The binder, a nanobody, covers a patch of an IS110 family transposase from Actinomycetes where an exposed strand edge lies beside a helix and its neighbouring loops. All structures and binding effects described here are computed predictions, not laboratory observations.

Target sequence, possibly a single domain: MEIVYPRVAAIDVHKKQVTVAIRTPGERAGQRRQQVRKLPTYHRSLREMAAWLVEQGVTHVAMEATGIYWKPVFHALSETDAGPLRP

Starting nanobody: QVQLVESGGGLVQPGGSLRLSCAASGFTLNDYTMGWFRQDPGKEREFVAALLAGRNIMAYADSVKGRFTISRDNAKNTLYLQMNNPKPEDTAVYYCARMKSDDGNTDARYVDYWGQGTQVTVSS

Co-folded model of the target and the binder:
Amino acid sequence: MEIVYPRVAAIDVHKKQVTVAIRTPGERAGQRRQQVRKLPTYHRSLREMAAWLVEQGVTHVAMEATGIYWKPVFHALSETDAGPLRP
Amino acid sequence: QVQLVESGGGLVQPGGSLRLSCAASGFTLNDYTMGWFRQDPGKEREFVAALLAGRNIMAYADSVKGRFTISRDNAKNTLYLQMNNPKPEDTAVYYCARMKSDDGNTDARYVDYWGQGTQVTVSS
């Protein structure tokens, strides 16, 4: 059995665009809610994305990227001092 | 003195699973950004996955997305790489690494310490 964290985000990183998906508990037991946003890889957009993840109580973030394109995303996430992303 | 010791490598069939371990000593693993790299003979070491210091923020190379999972157990001071659904192209020596900084640089030149490596072979 895989360990399943209740509030997670997955980020698919490209040069000009990121796709972020959040999976959180649904209203019924065992149900999952998914929210997906696509946003440009601008500094402002990434900061807004990070704030959204904090607001949604996301505790685990996995990102997928080729080369160096994930560095701005990593930087934006690292700027958060929010409890859910901080152990 | 910093030491990283990998274990758990071996032969695995495509579609199976394997978990690599990296026991760290001489430092607190959670205080540093940690990574896994892999290397084919005659090639440069390739980034596989990283886990940000003190955070549950993970990054994966596109080639392993959805199949590999990096994690740590702070009580055991151990880093893991769970390899699900491995493919023949995942055959390599896998290295545990402590990164020089937590700024997201995954270039092998910015690794502070390397483990000795563990061989993973994926065959039918």
């Amino acid at each position: 059995m895989e360990i399943v964290y209740p509030r997670v985000a997955a980020i698919d990183v490209h040069k000009k665009q990121v796709t972020v998906a959040i999976r959180t508990p649904g209203e019924r037991a065992g149900q999952r809610r998914q929210q997906v946003r696509k946003l440009p890889t601008y500094h402002r957009s990434l900061r807004e994305m990070a704030a959204w993840l904090v607001e949604q109580g996301v505790t685990h973030v996995a990102m997928e990227a080729t080369g160096i394109y994930w560095k701005p995303v990593f930087h934006a996430l690292s700027e958060t001092d929010a409890g859910p992303l901080r152990p | 003195q910093v030491q990283l010791v990998e274990s758990g490598g071996g032969l695995v069939q495509p579609g199976g699973s394997l978990r690599l371990s990296c026991a760290a000593s001489g430092f607190t693993l959670n205080d540093y950004t940690m990574g896994w790299f892999r290397q084919d003979p005659g090639k440069e070491r390739e980034f596989v996955a990283a886990l940000l210091a003190g955070r549950n923020i993970m990054a994966y190379a596109d080639s392993v997305k959805g199949r590999f999972t990096i994690s740590r157990d702070n009580a055991k001071n151990t880093l893991y790489l769970q390899m699900n659904n491995p493919k023949p192209e995942d055959t390599a020596v896998y290295y545990c690494a402590r990164m020089k900084s937590d700024d997201g640089n995954t270039d092998a030149r910015y690794v502070d310490y390397w483990g000795q490596g563990t061989q993973v072979t994926v065959s039918s």

Numbering is sequential along each chain rather than by an antibody scheme. At the start, the binder's CDR2 and adjoining framework pair with the target strand from Val61 to Ala65, while binder side chains touch Trp70, Phe74 and Leu77 on the target helix. Each variant is made from, and compared with, the best design so far, called the template. All swaps are in the binder.

## Variant 1: Met99→Ala/Thr106→Ile

Both positions are in CDR3. Met99 has no lasting contact with the target, while Thr106 rests on the target's Trp70. The variant ranks better and becomes the template.

Ala99 stays clear of the target, and Ile106 keeps the Trp70 contact. Binder Phe47 and Ala50 now meet target Trp70 and Phe74 respectively, and binder Arg55 hydrogen-bonds to the target's Leu77 backbone, although binder Tyr60 leaves target Ala62. A more hydrophobic neighbour may suit the tryptophan, but neither swap is tested alone.

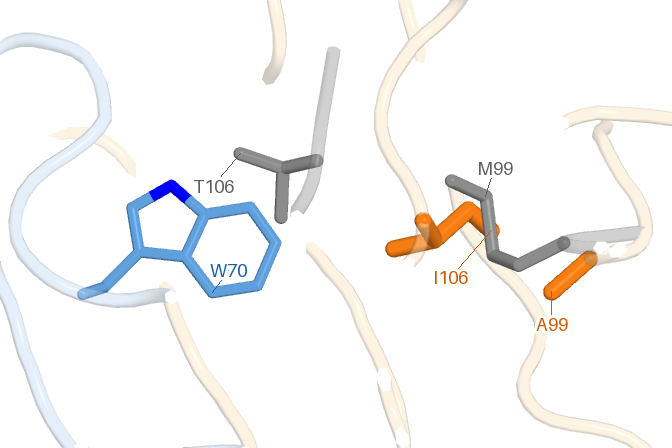
Thr106→Ile/Met99→Ala near target Trp70, with the old binder laid onto the new pose; old side chains are gray, new ones orange and target residues blue. These views use one predicted model apiece and draw its polar contacts as dashes; the text goes by what most predictions agree on, which may be fewer bonds.

## Variant 2: Leu52→Ile

Leu52, in CDR2, lies against the target's Phe74 and Ser78. Its isomer ranks worse, so leucine stays.

Ile52 touches only Phe74. Binder Ala50 loses Phe74, and hydrogen bonds from binder Arg55 to target Thr80 and from binder Asp62 to target Ala65 disappear. Branching next to the backbone probably leaves the side chain less able to reach along the helix.

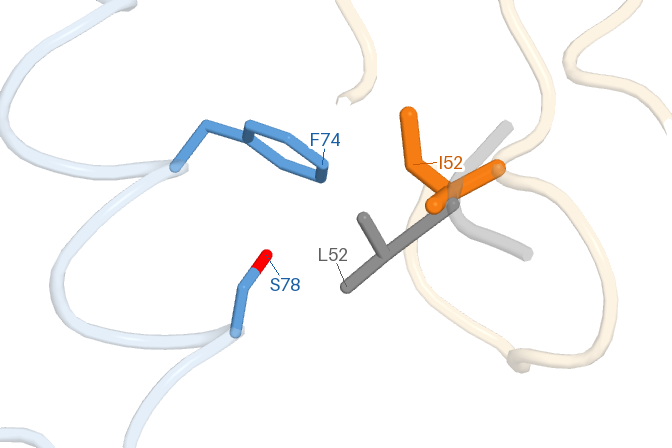
Leu52→Ile with target Phe74 and Ser78.

## Variant 3: Asp112→Ala

Asp112, in CDR3, makes no persistent target contact. With alanine here the design ranks better, and the swap is carried forward.

Ala112 does not engage the target either, so the contacts leave the gain unexplained.

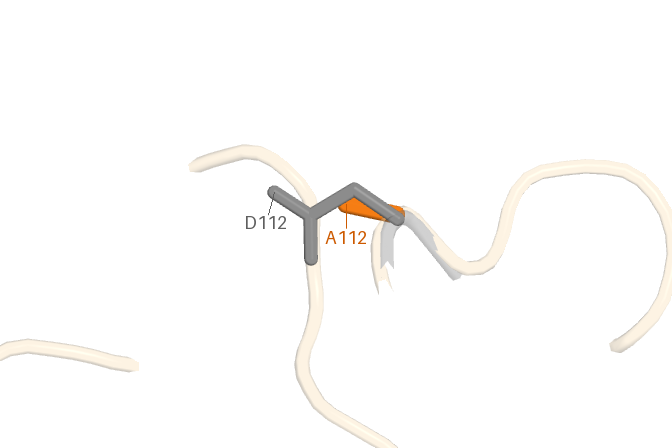
Asp112→Ala, with no target residue near enough to draw.

## Variant 4: Gly54→Trp

Gly54, in CDR2, only grazes the target's Arg86 and Pro87. Tryptophan ranks worse and is dropped.

The large ring merely brushes target Leu85. Binder Asp103 gains a backbone hydrogen bond to target His75, and binder Asp62 moves away from the like charge of target Asp12, but binder Arg55 loses its bond to the target's Leu77 backbone. The loop may depend on glycine's flexibility.

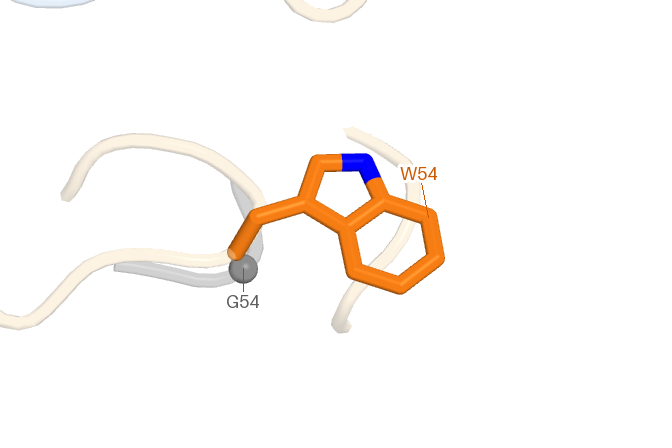
Gly54→Trp, with no target residue close enough to show.

## Variant 5: Arg55→Tyr

Arg55, in CDR2, hydrogen-bonds to the backbone of target Leu77 and Thr80 and to Thr80's side chain. It also leans on target Arg86 despite their shared charge. The variant ranks far worse, and arginine is kept.

Tyr55 packs against and hydrogen-bonds to Arg86, and binder Asn56 pairs with the target's Leu85 backbone, but the bonds to Leu77 and Thr80 are gone. Arginine's hydrogen-bond donors, well suited to the carbonyls exposed at a helix end, seem to outweigh the nearby repulsion.

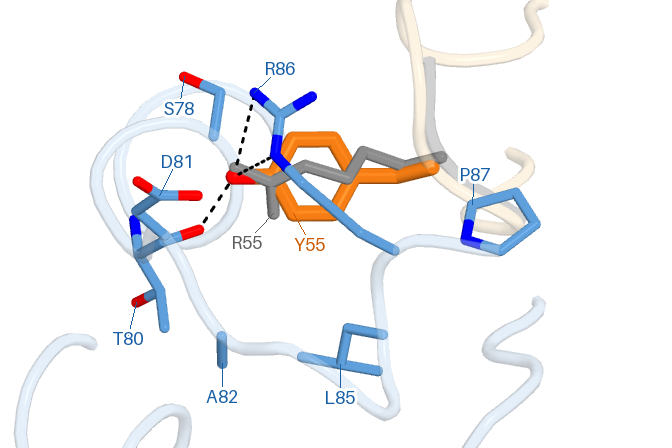
Arg55→Tyr with target Ser78, Thr80, Asp81, Ala82 and Leu85 to Pro87.

## Variant 6: Ile106→Arg

Ile106, in CDR3, sits on the target's Trp70. Arginine ranks far worse, leaving the template unchanged.

The complex has no reliable predicted arrangement, so new contacts cannot be read. A long, positive side chain may fit poorly beside Trp70 and the target's positive Lys71.

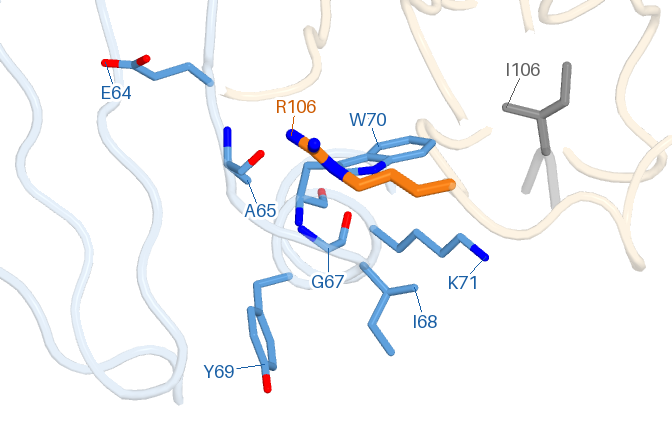
Ile106→Arg laid onto the earlier design's pose, with target Glu64, Ala65 and Gly67 to Lys71.

## Variant 7: Ala59→Ile

Ala59, in CDR2, nestles among the target's Met63, Trp70 and Phe74. The design ranks far worse with isoleucine, which is discarded.

Ile59 touches the same residues, and binder Tyr60 regains target Ala62. However, binder Phe47 loses Trp70, and binder Ala50 loses both Trp70 and Phe74. The extra bulk probably props the surfaces apart, suggesting that alanine already fills the space.

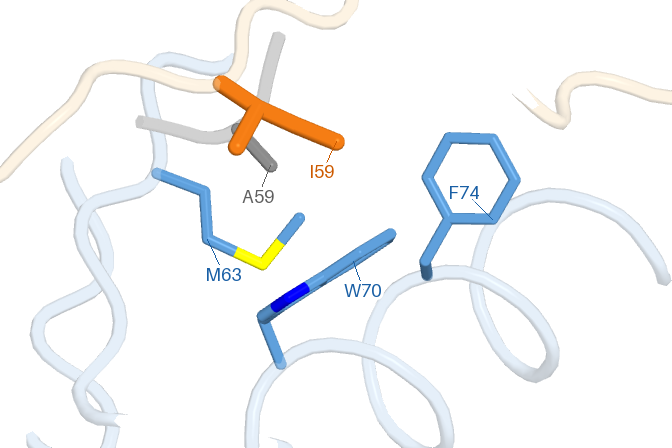
Ala59→Ile with target Met63, Trp70 and Phe74.

## Variant 8: Leu52→Met

The template's Leu52 again starts against target Phe74 and Ser78. Methionine ranks better and enters the template.

Met52 keeps both contacts and adds target Leu77. In CDR3, binder Asn105 now lies against target Lys71 and Phe74 and hydrogen-bonds to the Lys71 backbone. A longer, unbranched side chain seems to follow the helix surface more easily than leucine or isoleucine.

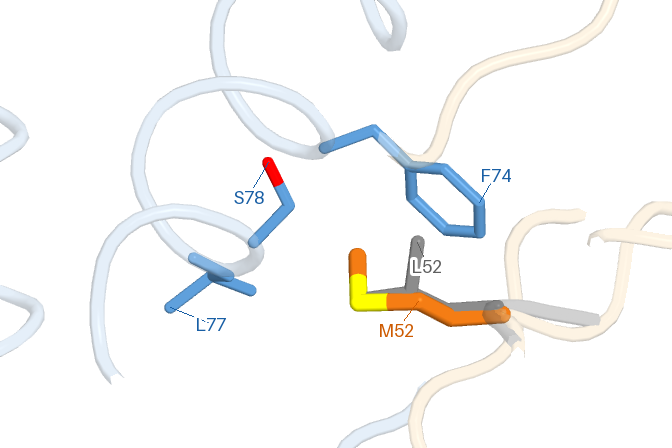
Leu52→Met with target Phe74, Leu77 and Ser78.

## Variant 9: Met52→Val/Asn56→Leu

In CDR2, Met52 covers target Phe74, Leu77 and Ser78, while Asn56 touches target His60 and pairs backbone to backbone with target Val61. Together the swaps rank far worse, and neither is kept.

The binder's placement becomes too uncertain to assign contacts. Short, branched valine may share isoleucine's limited reach, but Leu56 could equally be disturbing the strand pairing.

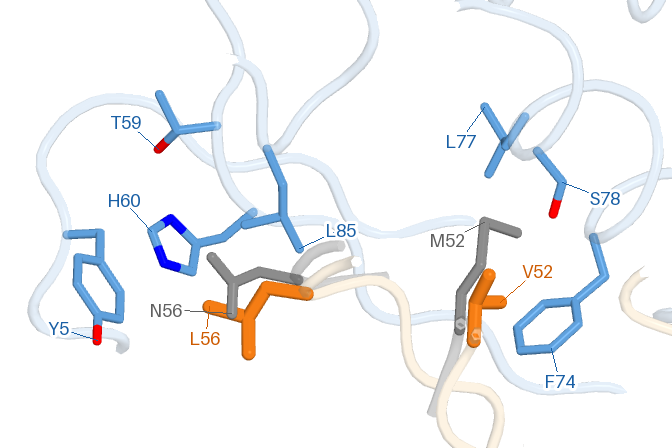
Met52→Val/Asn56→Leu with target Tyr5, Thr59, His60, Phe74, Leu77, Ser78 and Leu85.

## Variant 10: Leu51→Ile

Leu51, in CDR2, makes only glancing contact with target Phe74. The variant ranks about the same, and the template stands.

Ile51 is just as marginal to the interface, which probably explains why this modest change in shape is tolerated.

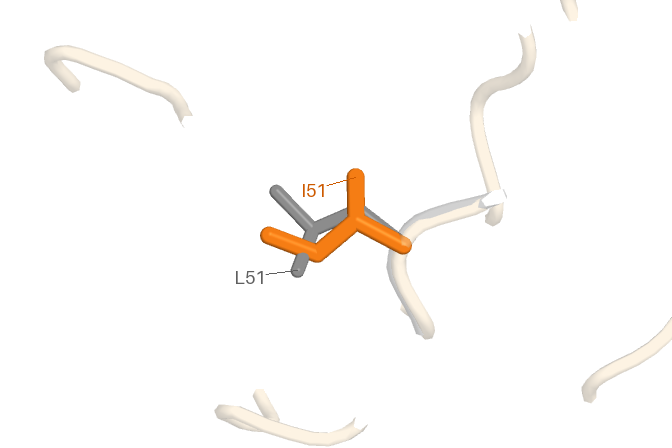
Leu51→Ile, with no target residue within drawing range.

## Variant 11: Asn105→Met

Asn105, in CDR3, hydrogen-bonds to the target's Lys71 backbone and rests against Lys71 and Phe74. Methionine ranks worse, so asparagine remains.

Met105 touches only Lys71. Its side chain cannot donate the hydrogen bond, and a compact polar residue may fit this spot more easily.

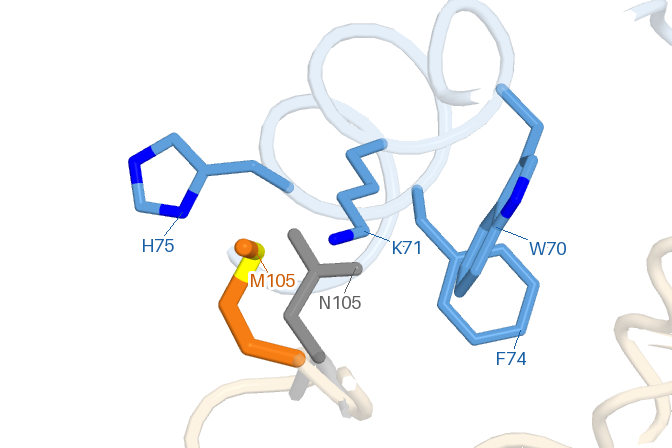
Asn105→Met with target Trp70, Lys71, Phe74 and His75.

## Variant 12: Leu51→Phe/Ile57→Arg

Within CDR2, Leu51 skims target Phe74, whereas Ile57 packs against target Val61, Phe74 and Leu77. This pair ranks far worse and is set aside.

No trustworthy docked position emerges. Placing arginine's charge in the hydrophobic groove between strand and helix is a likely cause, although the bulkier Phe51 may contribute.

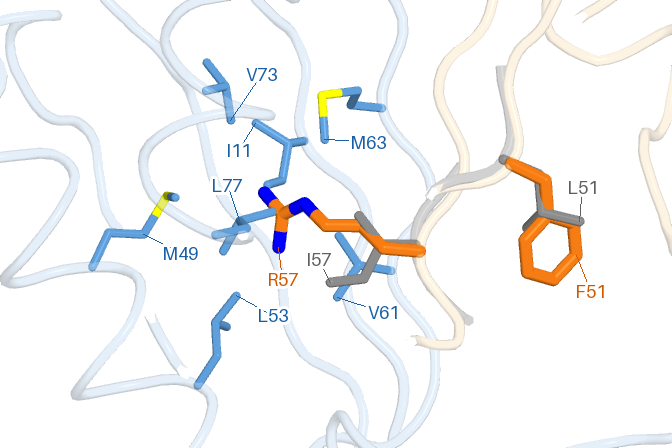
Leu51→Phe/Ile57→Arg laid onto the earlier design's pose, with target Ile11, Met49, Leu53, Val61, Met63, Val73 and Leu77.

## Variant 13: Arg55→Ile/Asn56→Gln

Arg55 bonds to the target backbone at Leu77 and Thr80 and touches target Arg86. Its CDR2 neighbour Asn56 contacts target His60 and Val61. The result ranks far worse, and both original residues stay.

Ile55 lies on target Ala82, Leu85 and Arg86. Gln56 keeps asparagine's contacts and adds target Leu85 and Pro87. Meanwhile, binder Ala50, Ala59 and Asp62 lose target Trp70, Met63 and Ala65 respectively. As with Tyr55, contacts on the target loop apparently cannot replace arginine's hydrogen bonds, though Gln56 may share the blame.

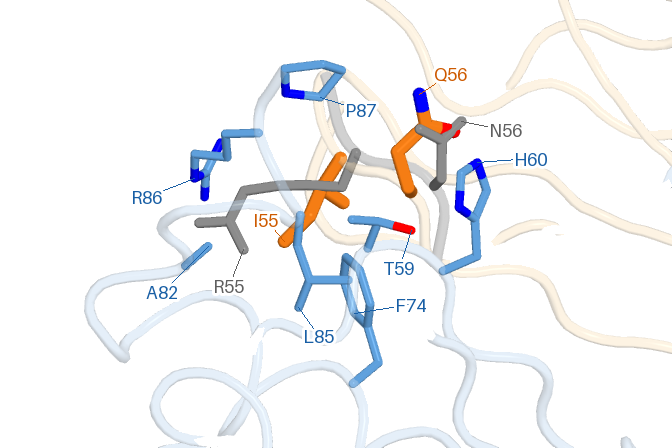
Arg55→Ile/Asn56→Gln with target Thr59, His60, Phe74, Ala82 and Leu85 to Pro87.

## Variant 14: Gly104→Tyr

Gly104, in CDR3, scarcely reaches target Phe74 and Ser78. Tyrosine ranks better here, making this variant the template.

Tyr104 packs against Ser78. Its ring probably covers surface at the helix end that glycine leaves open.

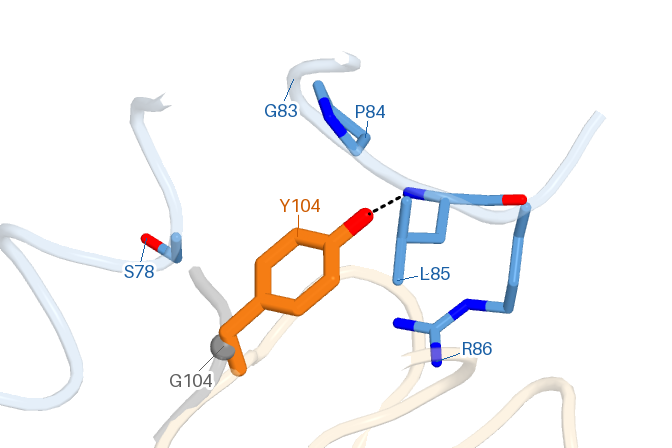
Gly104→Tyr with target Ser78 and Gly83 to Arg86.

## Variant 15: Asp31→Glu

Asp31, in CDR1, has no regular partner on the target. The ranking is essentially unchanged, and the swap is not adopted.

Glu31 keeps the same charge and also finds no lasting contact, so its extra length seems to matter little.

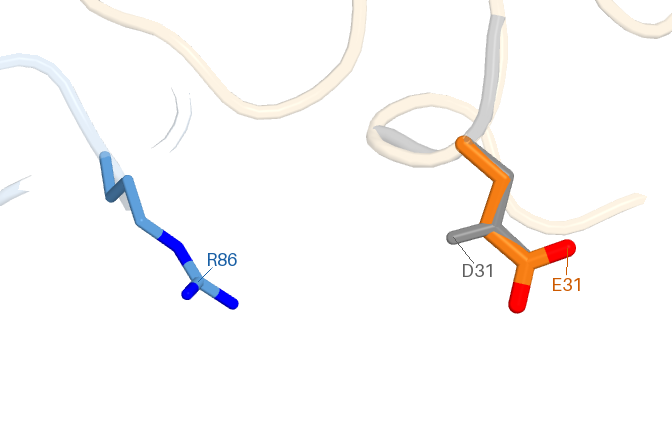
Asp31→Glu with target Arg86.

## Variant 16: Ala50→Val

Ala50, in CDR2, touches the target's Trp70 and Phe74. Valine ranks about level with the template, which keeps alanine.

Val50 holds both contacts. Binder Asn105 gains Trp70 but loses Phe74 and its hydrogen bond to target Lys71, and binder Asp107 stops packing against Lys71. These changes may offset the added bulk's benefit, and they suggest that the Asn105 bond is not indispensable.

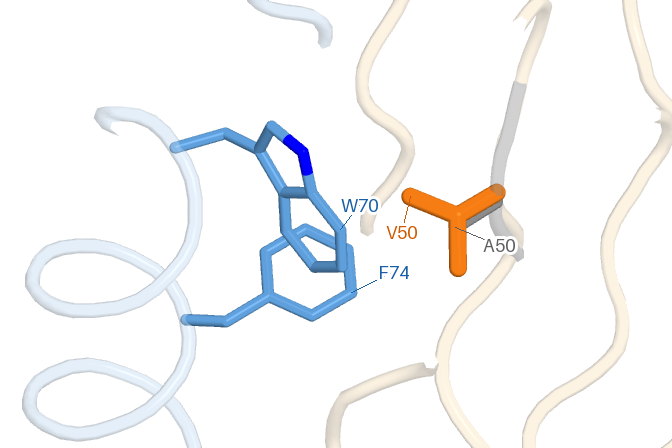
Ala50→Val with target Trp70 and Phe74.

## The best design

The best design is variant 14, carrying Leu52→Met/Met99→Ala/Gly104→Tyr/Thr106→Ile/Asp112→Ala. It ranks far better than the start, and its interface is predicted with confidence.

Final nanobody: QVQLVESGGGLVQPGGSLRLSCAASGFTLNDYTMGWFRQDPGKEREFVAALMAGRNIMAYADSVKGRFTISRDNAKNTLYLQMNNPKPEDTAVYYCARAKSDDYNIDARYVAYWGQGTQVTVSS

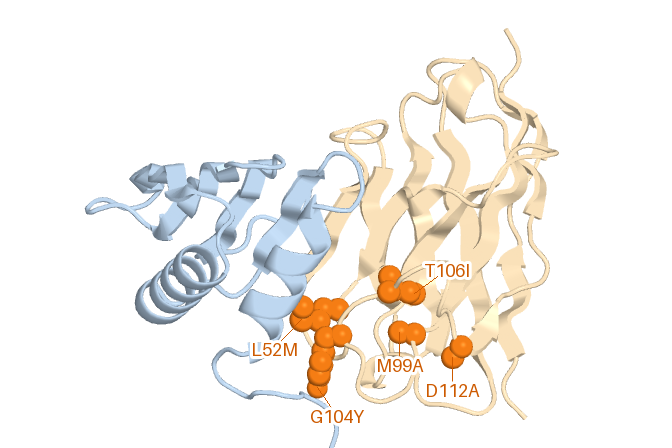
The whole final complex, with the target pale blue, the binder pale orange and side chains that differ from the start as orange spheres.

## What this target wants from a binder

The favored models pair the backbone of binder Asn56, Met58, Tyr60 and Asp62 with the target strand at Val61, Met63 and Ala65. Beside it, the target's Trp70, Phe74 and Leu77 take a close-fitting hydrophobic face made of binder Phe47, Ala50, Met52, Ile57 and Ala59. The predictions favor a long, flexible side chain at 52 and a small one at 59, while 50 tolerates valine.

Around that core, they favor binder Arg55 bonding near target Thr80, Tyr104 over target Ser78, and compact, polar Asn105 beside target Lys71, which also forms a salt bridge with binder Asp107. Alanine is preferred to aspartate at binder position 112, for reasons the contacts do not reveal.

The predictions disfavor bulk at binder positions 54 and 59, branching next to the backbone at 52, replacing Arg55, and arginine at 106 or, less certainly, at 57. New contacts with the target loop around Leu85 do not appear to repay a loosened hold on the helix.